The binder, a nanobody, was modelled against a surface of the EKC/KEOPS complex subunit cgi121 made up of several helices, a short stretch of strand and the neighbouring loops. All structures and outcomes below came from computation, and none was measured in an assay.

Target sequence: MILPLFPETQVHVFVYENVSNCAAIHEQLISQNPIYDYAFLDAATILYKKQVYSAIIRALEDRRDEQMKTKTIHSEVILSLSPKTEISSAFRQFSMTKKSKNIVVVKIDSKLTEEEEFERLDKLVEGNRVEFSDEELQKLIDFKVLKKNYKLDPSTLENPLASILSSIALRGYS

Starting nanobody: QVQLVESGGGLVQAGGSLRLSCAASGRTFSDYTMAWFRRAPGKEREFVAAITWSGDSTFYTDSVKGRFTISRDHAKNTVSLQMNSLRPEDTAVYYCAAESYDFGTPSDYDYWGQGTRVTVSA

The two are predicted to dock like this:
Amino acid sequence: MILPLFPETQVHVFVYENVSNCAAIHEQLISQNPIYDYAFLDAATILYKKQVYSAIIRALEDRRDEQMKTKTIHSEVILSLSPKTEISSAFRQFSMTKKSKNIVVVKIDSKLTEEEEFERLDKLVEGNRVEFSDEELQKLIDFKVLKKNYKLDPSTLENPLASILSSIALRGYS
Amino acid sequence: QVQLVESGGGLVQAGGSLRLSCAASGRTFSDYTMAWFRRAPGKEREFVAAITWSGDSTFYTDSVKGRFTISRDHAKNTVSLQMNSLRPEDTAVYYCAAESYDFGTPSDYDYWGQGTRVTVSA
């Protein structure tokens, strides 16, 4: 997939449910295995496609403007989901952990078609791929986690999108 | 700011043991994943072992599993690597590293020590 604002950057987003090997994937990420060069997100923290796209766009804008705070574009996506600028908090709140059950996986700067990238990723993830859609994401979200991560008022939980996107866009300006 | 200082390196004969220690200063490491990496002469840095705080989980590269044990002492803000049954191929400079709580993507270790040399003679 190519974002209109970044026409030379190929991006793929995958969603897996019922993942049985998050602990093994986590081990590979800690050991810096380059085969695992993706952003692995806990799906319990993601409610909307636009939430993921907004974080990707923010990360790509910061790379373009030489304002990245992390070492890789994939770690920058994780940071960009957070309303705060502290790297450790963002990873604690949004990254896949060894206890995660459902994940969202982002590949930026892919040299592969979506099908080819899926074939590679499917060798690494033991789970069931589902569509990257708001309908599927709503089945996987934990609303308690979402409220905590974005400090949502109970009255806004019915339609929190504007609050979430504002938090991503305004990070570091308030 | 976090500072990491390794100690415990030295010369040892094959089959011997060493215990490396990494002391942290500036703040507690209760929220950090701690790791050991090593660099052999003429090679790139490679992962050796890691220990997380959130689950007391440990991870090891295959070549050291069963021989090396990573451990943490919260009271002293130290991480240790017990290296048993040492082989000449374990000869390297060993670096302590720390990254933010519960993990990041590859290459997100934020803090590094200066390294301690381990030489294993045949």

Residues were numbered sequentially along each chain, not by an antibody scheme, and belong to the binder unless marked as the target's. Each design was made from the best so far, called the reference. The first reference, the starting nanobody, could not be placed reliably on the target.

With Thr52Val in CDR2 and Asp108Glu in CDR3, predicted binding was unchanged relative to the reference. Exchanging a hydroxyl for a methyl and lengthening an acidic side chain produced no dependable pose, and the pair was dropped.

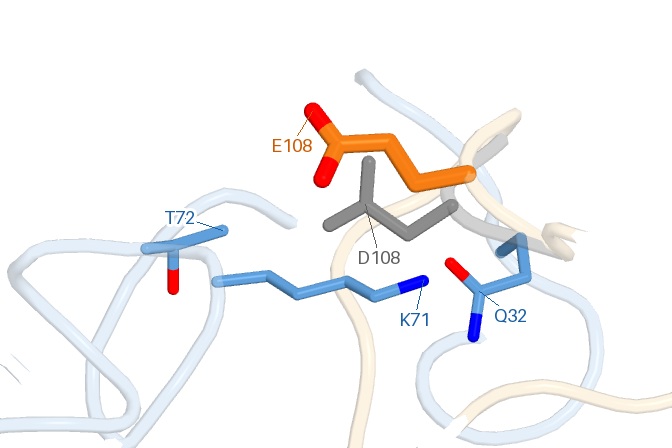
Asp108Glu near target Gln32, Lys71 and Thr72 (blue), with the old side chain gray, the new one orange and the old binder laid onto the new pose. The close-ups each come from a single predicted structure, whose polar contacts are dashed; the description keeps to bonds found in a majority of the models.

Pairing Asp56Gly in CDR2 with Asp108Glu left predicted affinity flat. Glycine removed a charge and allowed more backbone freedom, but the placement remained uncertain and the reference stood.

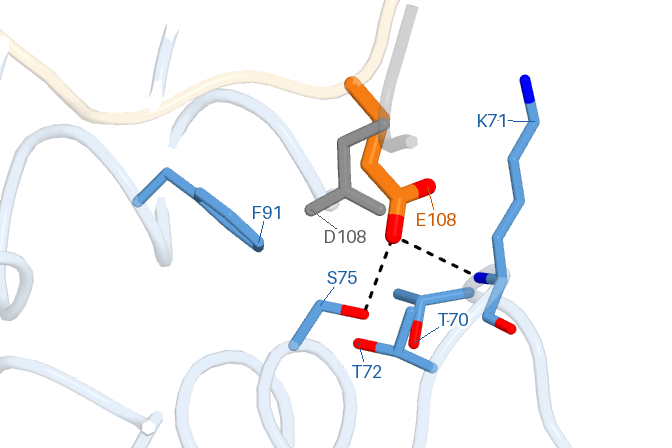
Asp108Glu with target Lys71, Thr72 and Ser75.

For Thr33Leu in CDR1 with Asp108Glu, the prediction was, in short, no change in binding. The larger, nonpolar side chain yielded no interface reliable enough to interpret, and the design was set aside.

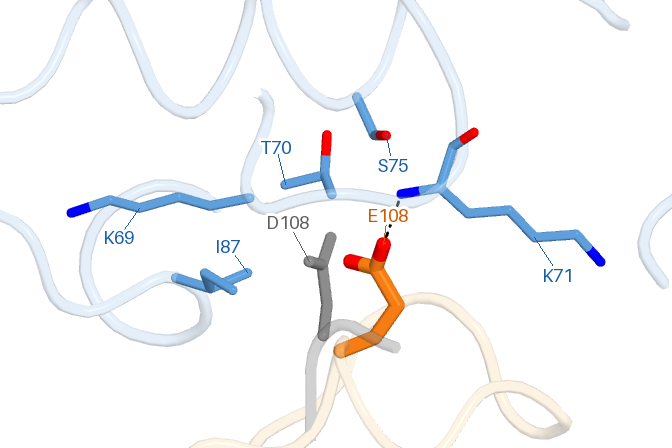
Asp108Glu near target Thr70, Lys71 and Ser75, with the old binder superposed on the new pose.

Following Ser57Asp in CDR2 and Phe103Met and Asp108Glu in CDR3, predicted binding was greatly enhanced. A defined pose emerged, in which Asp57 formed a salt bridge with target Lys98 and Glu108 lay against target Lys71, matching acidic side chains to basic ones. Met103, more flexible than phenylalanine, made a backbone hydrogen bond with target Ser95. Asp108Glu had not sufficed in earlier combinations, and no single replacement could be credited. All three entered the new reference.

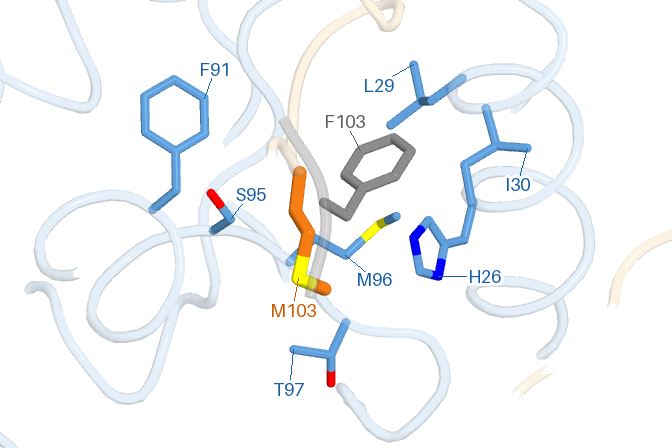
Phe103Met among target Leu29, Phe91 and Ser95.

In the variant with Met103Phe and Ser107Thr, both in CDR3, modelled recognition of the target was far poorer. In the reference, Ser107 had touched target Ile30 and made backbone hydrogen bonds with target Leu29 and Gln32, while Met103 had bonded to target Ser95. With a rigid ring at 103 and a branched side chain at 107, the pose became unreliable, leaving the cause unresolved. Neither was kept.

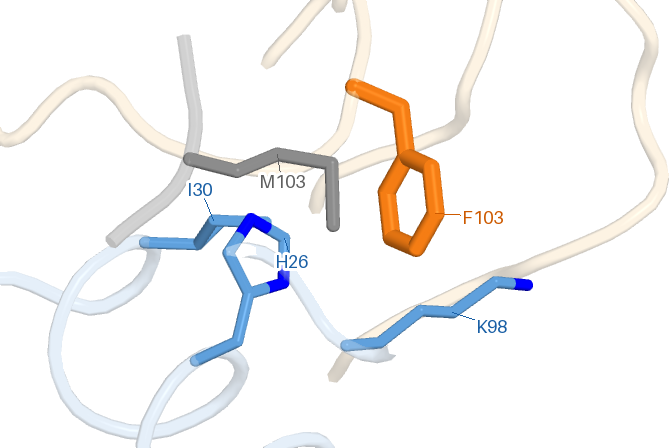
Met103Phe near target His26, Ile30 and Lys98, with the old binder superposed on the new pose.

With the CDR3 replacements Tyr101Val, Asp102Trp, Pro106Gln, Tyr109Leu and Asp110His, predicted binding was greatly weakened relative to the reference. Tyr101 had grazed target Ser88 and Phe91, Asp102 had rested on target Phe91, and Pro106 had nestled against target Leu29, Tyr36 and Asp37. Tyr109 had hydrogen-bonded to the backbone of target Ile30, and Asp110 had formed a salt bridge with target Lys71. No credible pose survived, perhaps because the loop's shape, rigidity and charge all changed together, and the reference was retained.

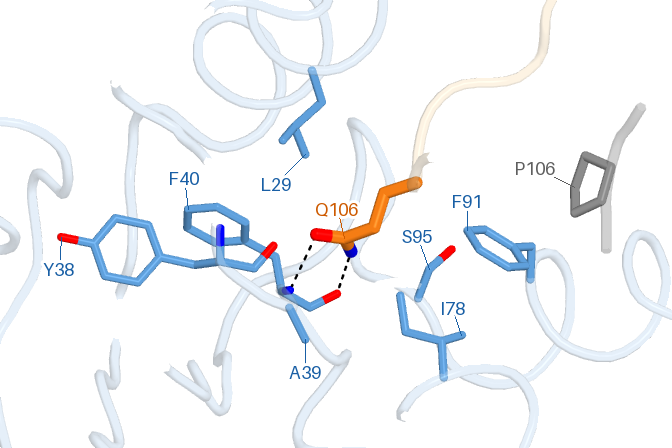
Pro106Gln near target Leu29, Tyr38 and Phe40, with the old binder superposed on the new pose.

Asp57Ser in CDR2, with Ser100Pro and Met103Phe in CDR3, probably brought predicted affinity down. The salt bridge to target Lys98 gave way to a hydrogen bond from neutral Ser57. Phe103 lacked the backbone bond of Met103 and only brushed target Leu29, Phe91 and Ser95, while position 100 had no stable contact before or after. Either lost interaction, or the backbone constraint of proline, could have contributed. The design was not adopted.

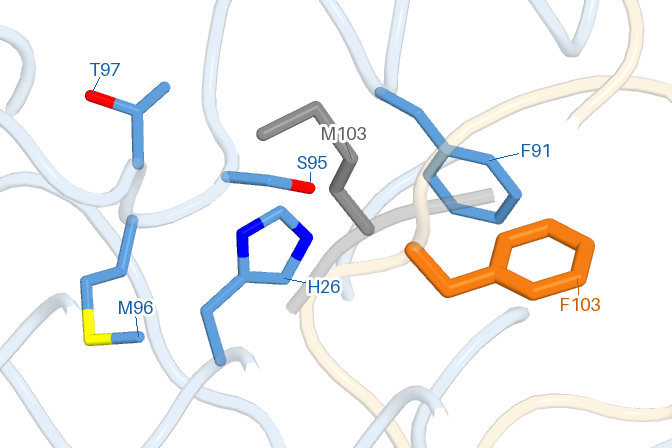
Met103Phe with target His26, Phe91 and Ser95.

For Arg27Phe and Ser30Glu in CDR1, Ser54Glu in CDR2, and Glu99Ala and Ser107Val in CDR3, the prediction was much better binding. Val107 preserved the backbone hydrogen bonds of serine and packed against target Leu29 as well as Ile30, a plausible gain from matching nonpolar side chains. Nearby, Asp102 gained a backbone hydrogen bond with target His26, and Met103 traded its bond with target Ser95 for packing. The other replaced positions made no lasting target contact, but could have acted through charge or loop conformation, so valine could not take sole credit. All five were carried forward.

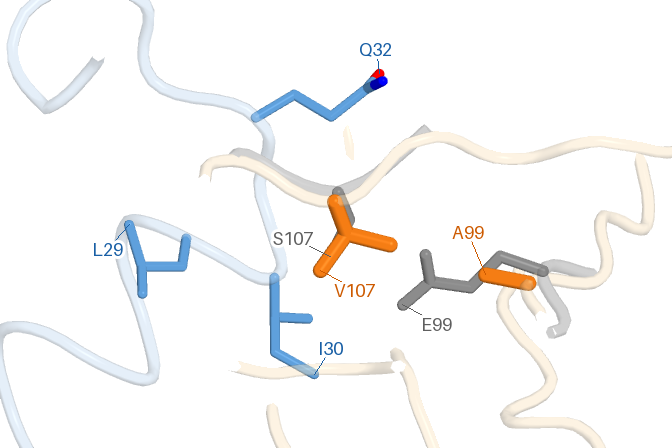
Ser107Val and Glu99Ala with target Leu29, Ile30 and Gln32.

Following Tyr109Leu in CDR3, computed binding to the target was reduced. Tyrosine had hydrogen-bonded to the backbone of target Ile30 and lain against target Gln32, whereas leucine made only a backbone hydrogen bond with target Lys71. Framework contacts with target Glu27 and Ser31 also disappeared, and new CDR1 contacts with target Ser88 and Arg92 evidently did not compensate. This isolated replacement suggested that the site favored the reach and hydroxyl of tyrosine over nonpolar bulk alone. Tyr109 stayed.

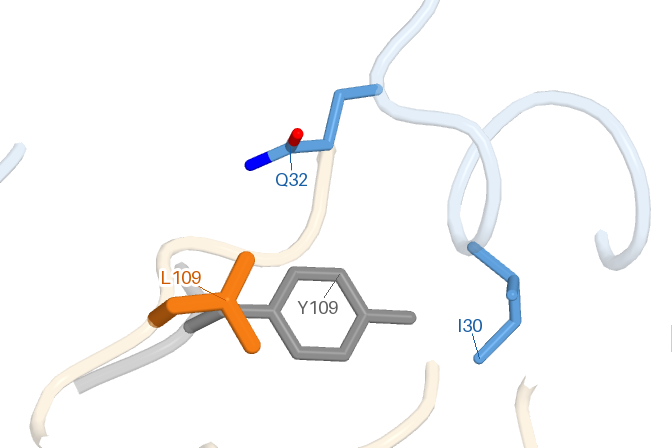
Tyr109Leu beside target Ile30 and Gln32.

In the variant with Trp53Tyr in CDR2 and Tyr101Trp in CDR3, modelled recognition of the target was better. Either ring at 53 rested against target Arg92, while Trp101 covered target Ser88 in addition to Phe91. Asp31 and Ser100 gained backbone hydrogen bonds with target Arg92, and Asp102 added a hydrogen bond to target His26, although some contacts were lost, including the salt bridge from Lys65 to target Glu27. The broader indole at 101 offered a reasonable explanation, but was not tested alone. This design became the reference.

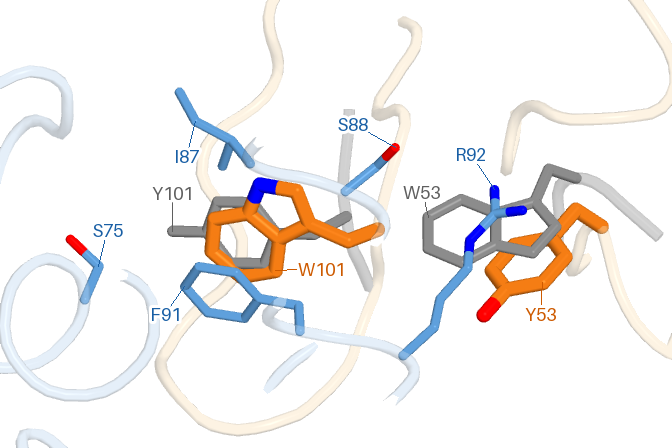
Tyr101Trp and Trp53Tyr with target Ser88, Phe91 and Arg92.

With Glu108Gln in CDR3, predicted binding was essentially unchanged relative to the reference. The amide kept both the packing against target Lys71 and the hydrogen bond to its backbone, but lost the bonds to target Thr72 and Ser75. Elsewhere, backbone bonds with target Arg92 were lost and packing on target His26 and Phe91 was gained. A negative charge at 108 thus appeared dispensable, though the reference kept glutamate.

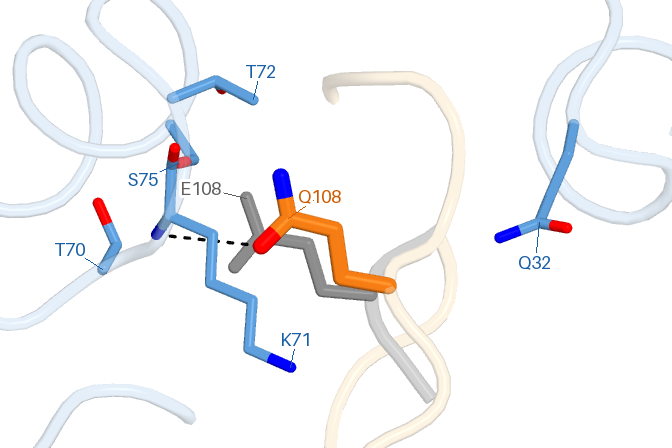
Glu108Gln beside target Lys71, Thr72 and Ser75.

Tyr53Gln in CDR2, with Asp102Ser and Tyr109Val in CDR3, sent predicted affinity sharply down. Gln53 lost the contact that the ring had made with target Arg92. Ser102 engaged target Phe91 and Ser95, whereas aspartate had held target His26 and Ile30. Val109, like leucine before it, gave up target Ile30 and Gln32 for a backbone bond with target Lys71. The result fitted a preference for Tyr109, although the share of each replacement was unknown, and all were discarded.

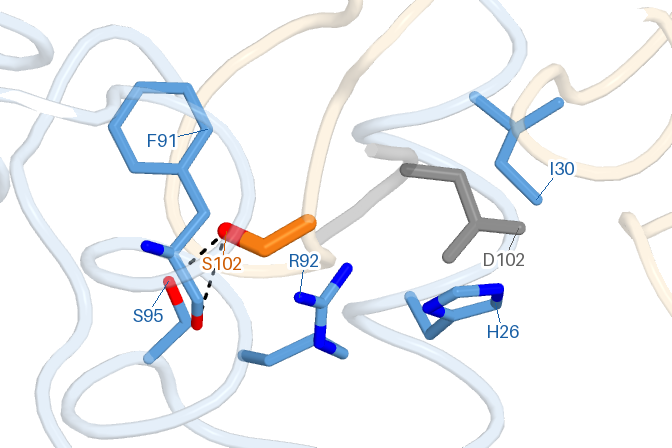
Asp102Ser among target His26, Ile30, Phe91 and Ser95.

For Glu30Ser and Thr33Ser in CDR1 with Trp101Tyr in CDR3, the expected result was worse binding. Ser30 only skimmed target Arg92, and position 33 had no persistent contact in either form. Tyr101 stayed on target Phe91 but met target Ser75 instead of Ser88. Asp31 exchanged its backbone bond with target Arg92 for a salt bridge while approaching the like charge of target Glu86, and framework Phe37 and Phe47 lost packing on target Gln32 and Ile30, respectively. The smaller ring may have shifted the binder's seating, although the CDR1 replacements could also have done so. The reference stood.

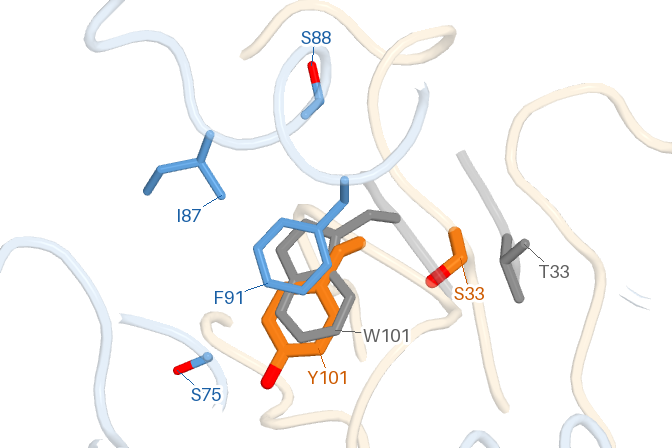
Trp101Tyr and Thr33Ser with target Ser75, Ser88 and Phe91.

Following Glu30Ser alone, predicted binding was practically unaltered. Neither side chain at this CDR1 position held a stable target contact, and glutamate was retained. The preceding loss therefore more likely involved Trp101Tyr, Thr33Ser or both.

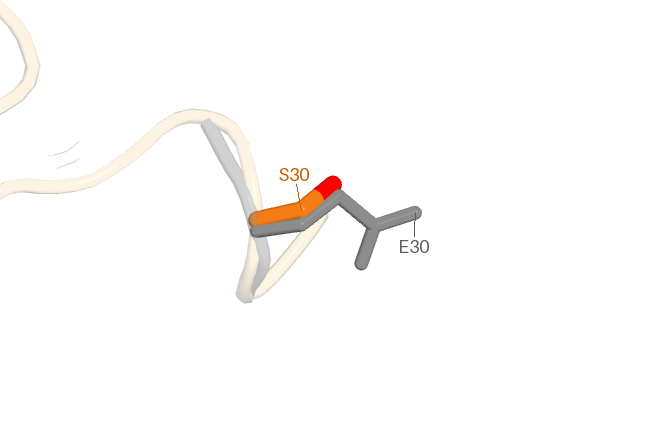
Glu30Ser, with no target residue near enough to be drawn.

The best design overall was the one that introduced Trp53Tyr and Tyr101Trp, and its predicted binding was far better than that of the starting nanobody. It also carried Ser57Asp, Phe103Met and Asp108Glu, together with Arg27Phe, Ser30Glu, Ser54Glu, Glu99Ala and Ser107Val.

Final nanobody: QVQLVESGGGLVQAGGSLRLSCAASGFTFEDYTMAWFRRAPGKEREFVAAITYEGDDTFYTDSVKGRFTISRDHAKNTVSLQMNSLRPEDTAVYYCAAASWDMGTPVEYDYWGQGTRVTVSA

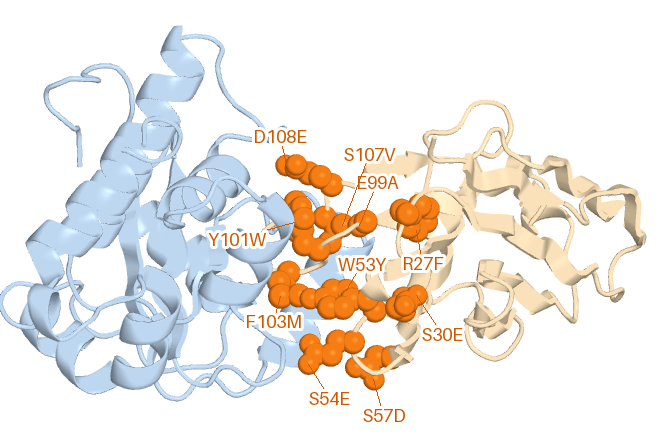
The final complex, with the target pale blue, the binder pale orange and side chains that differ from the start as orange spheres.

The predictions favored an interface carried mainly by CDR3, especially where it met target Leu29, Ile30 and Gln32. The preferred arrangement there had proline at 106, a compact nonpolar side chain at 107 with its backbone hydrogen bonds intact, and tyrosine at 109, the only preference established by a single replacement. Phe37, Phe47 and Phe59 added aromatic packing nearby, Gly104 paired with the backbone of target Phe40, and Thr105 lay against target Ala39, His74 and Ser75, although none of these was varied.

With less certainty, the predictions also favored a broad aromatic at 101 over target Ser88 and Phe91, aspartate at 102 for target His26, methionine at 103 beside target Ser95, a ring at 53 against target Arg92 and an acid at 57 facing target Lys98. Position 108 accepted glutamate or glutamine, and position 30 glutamate or serine. The changes to avoid were an aliphatic residue at 109, combinations that shrank Trp101 or removed the ring at 53 and the acid at 102, and wholesale replacement of the contacting residues of CDR3.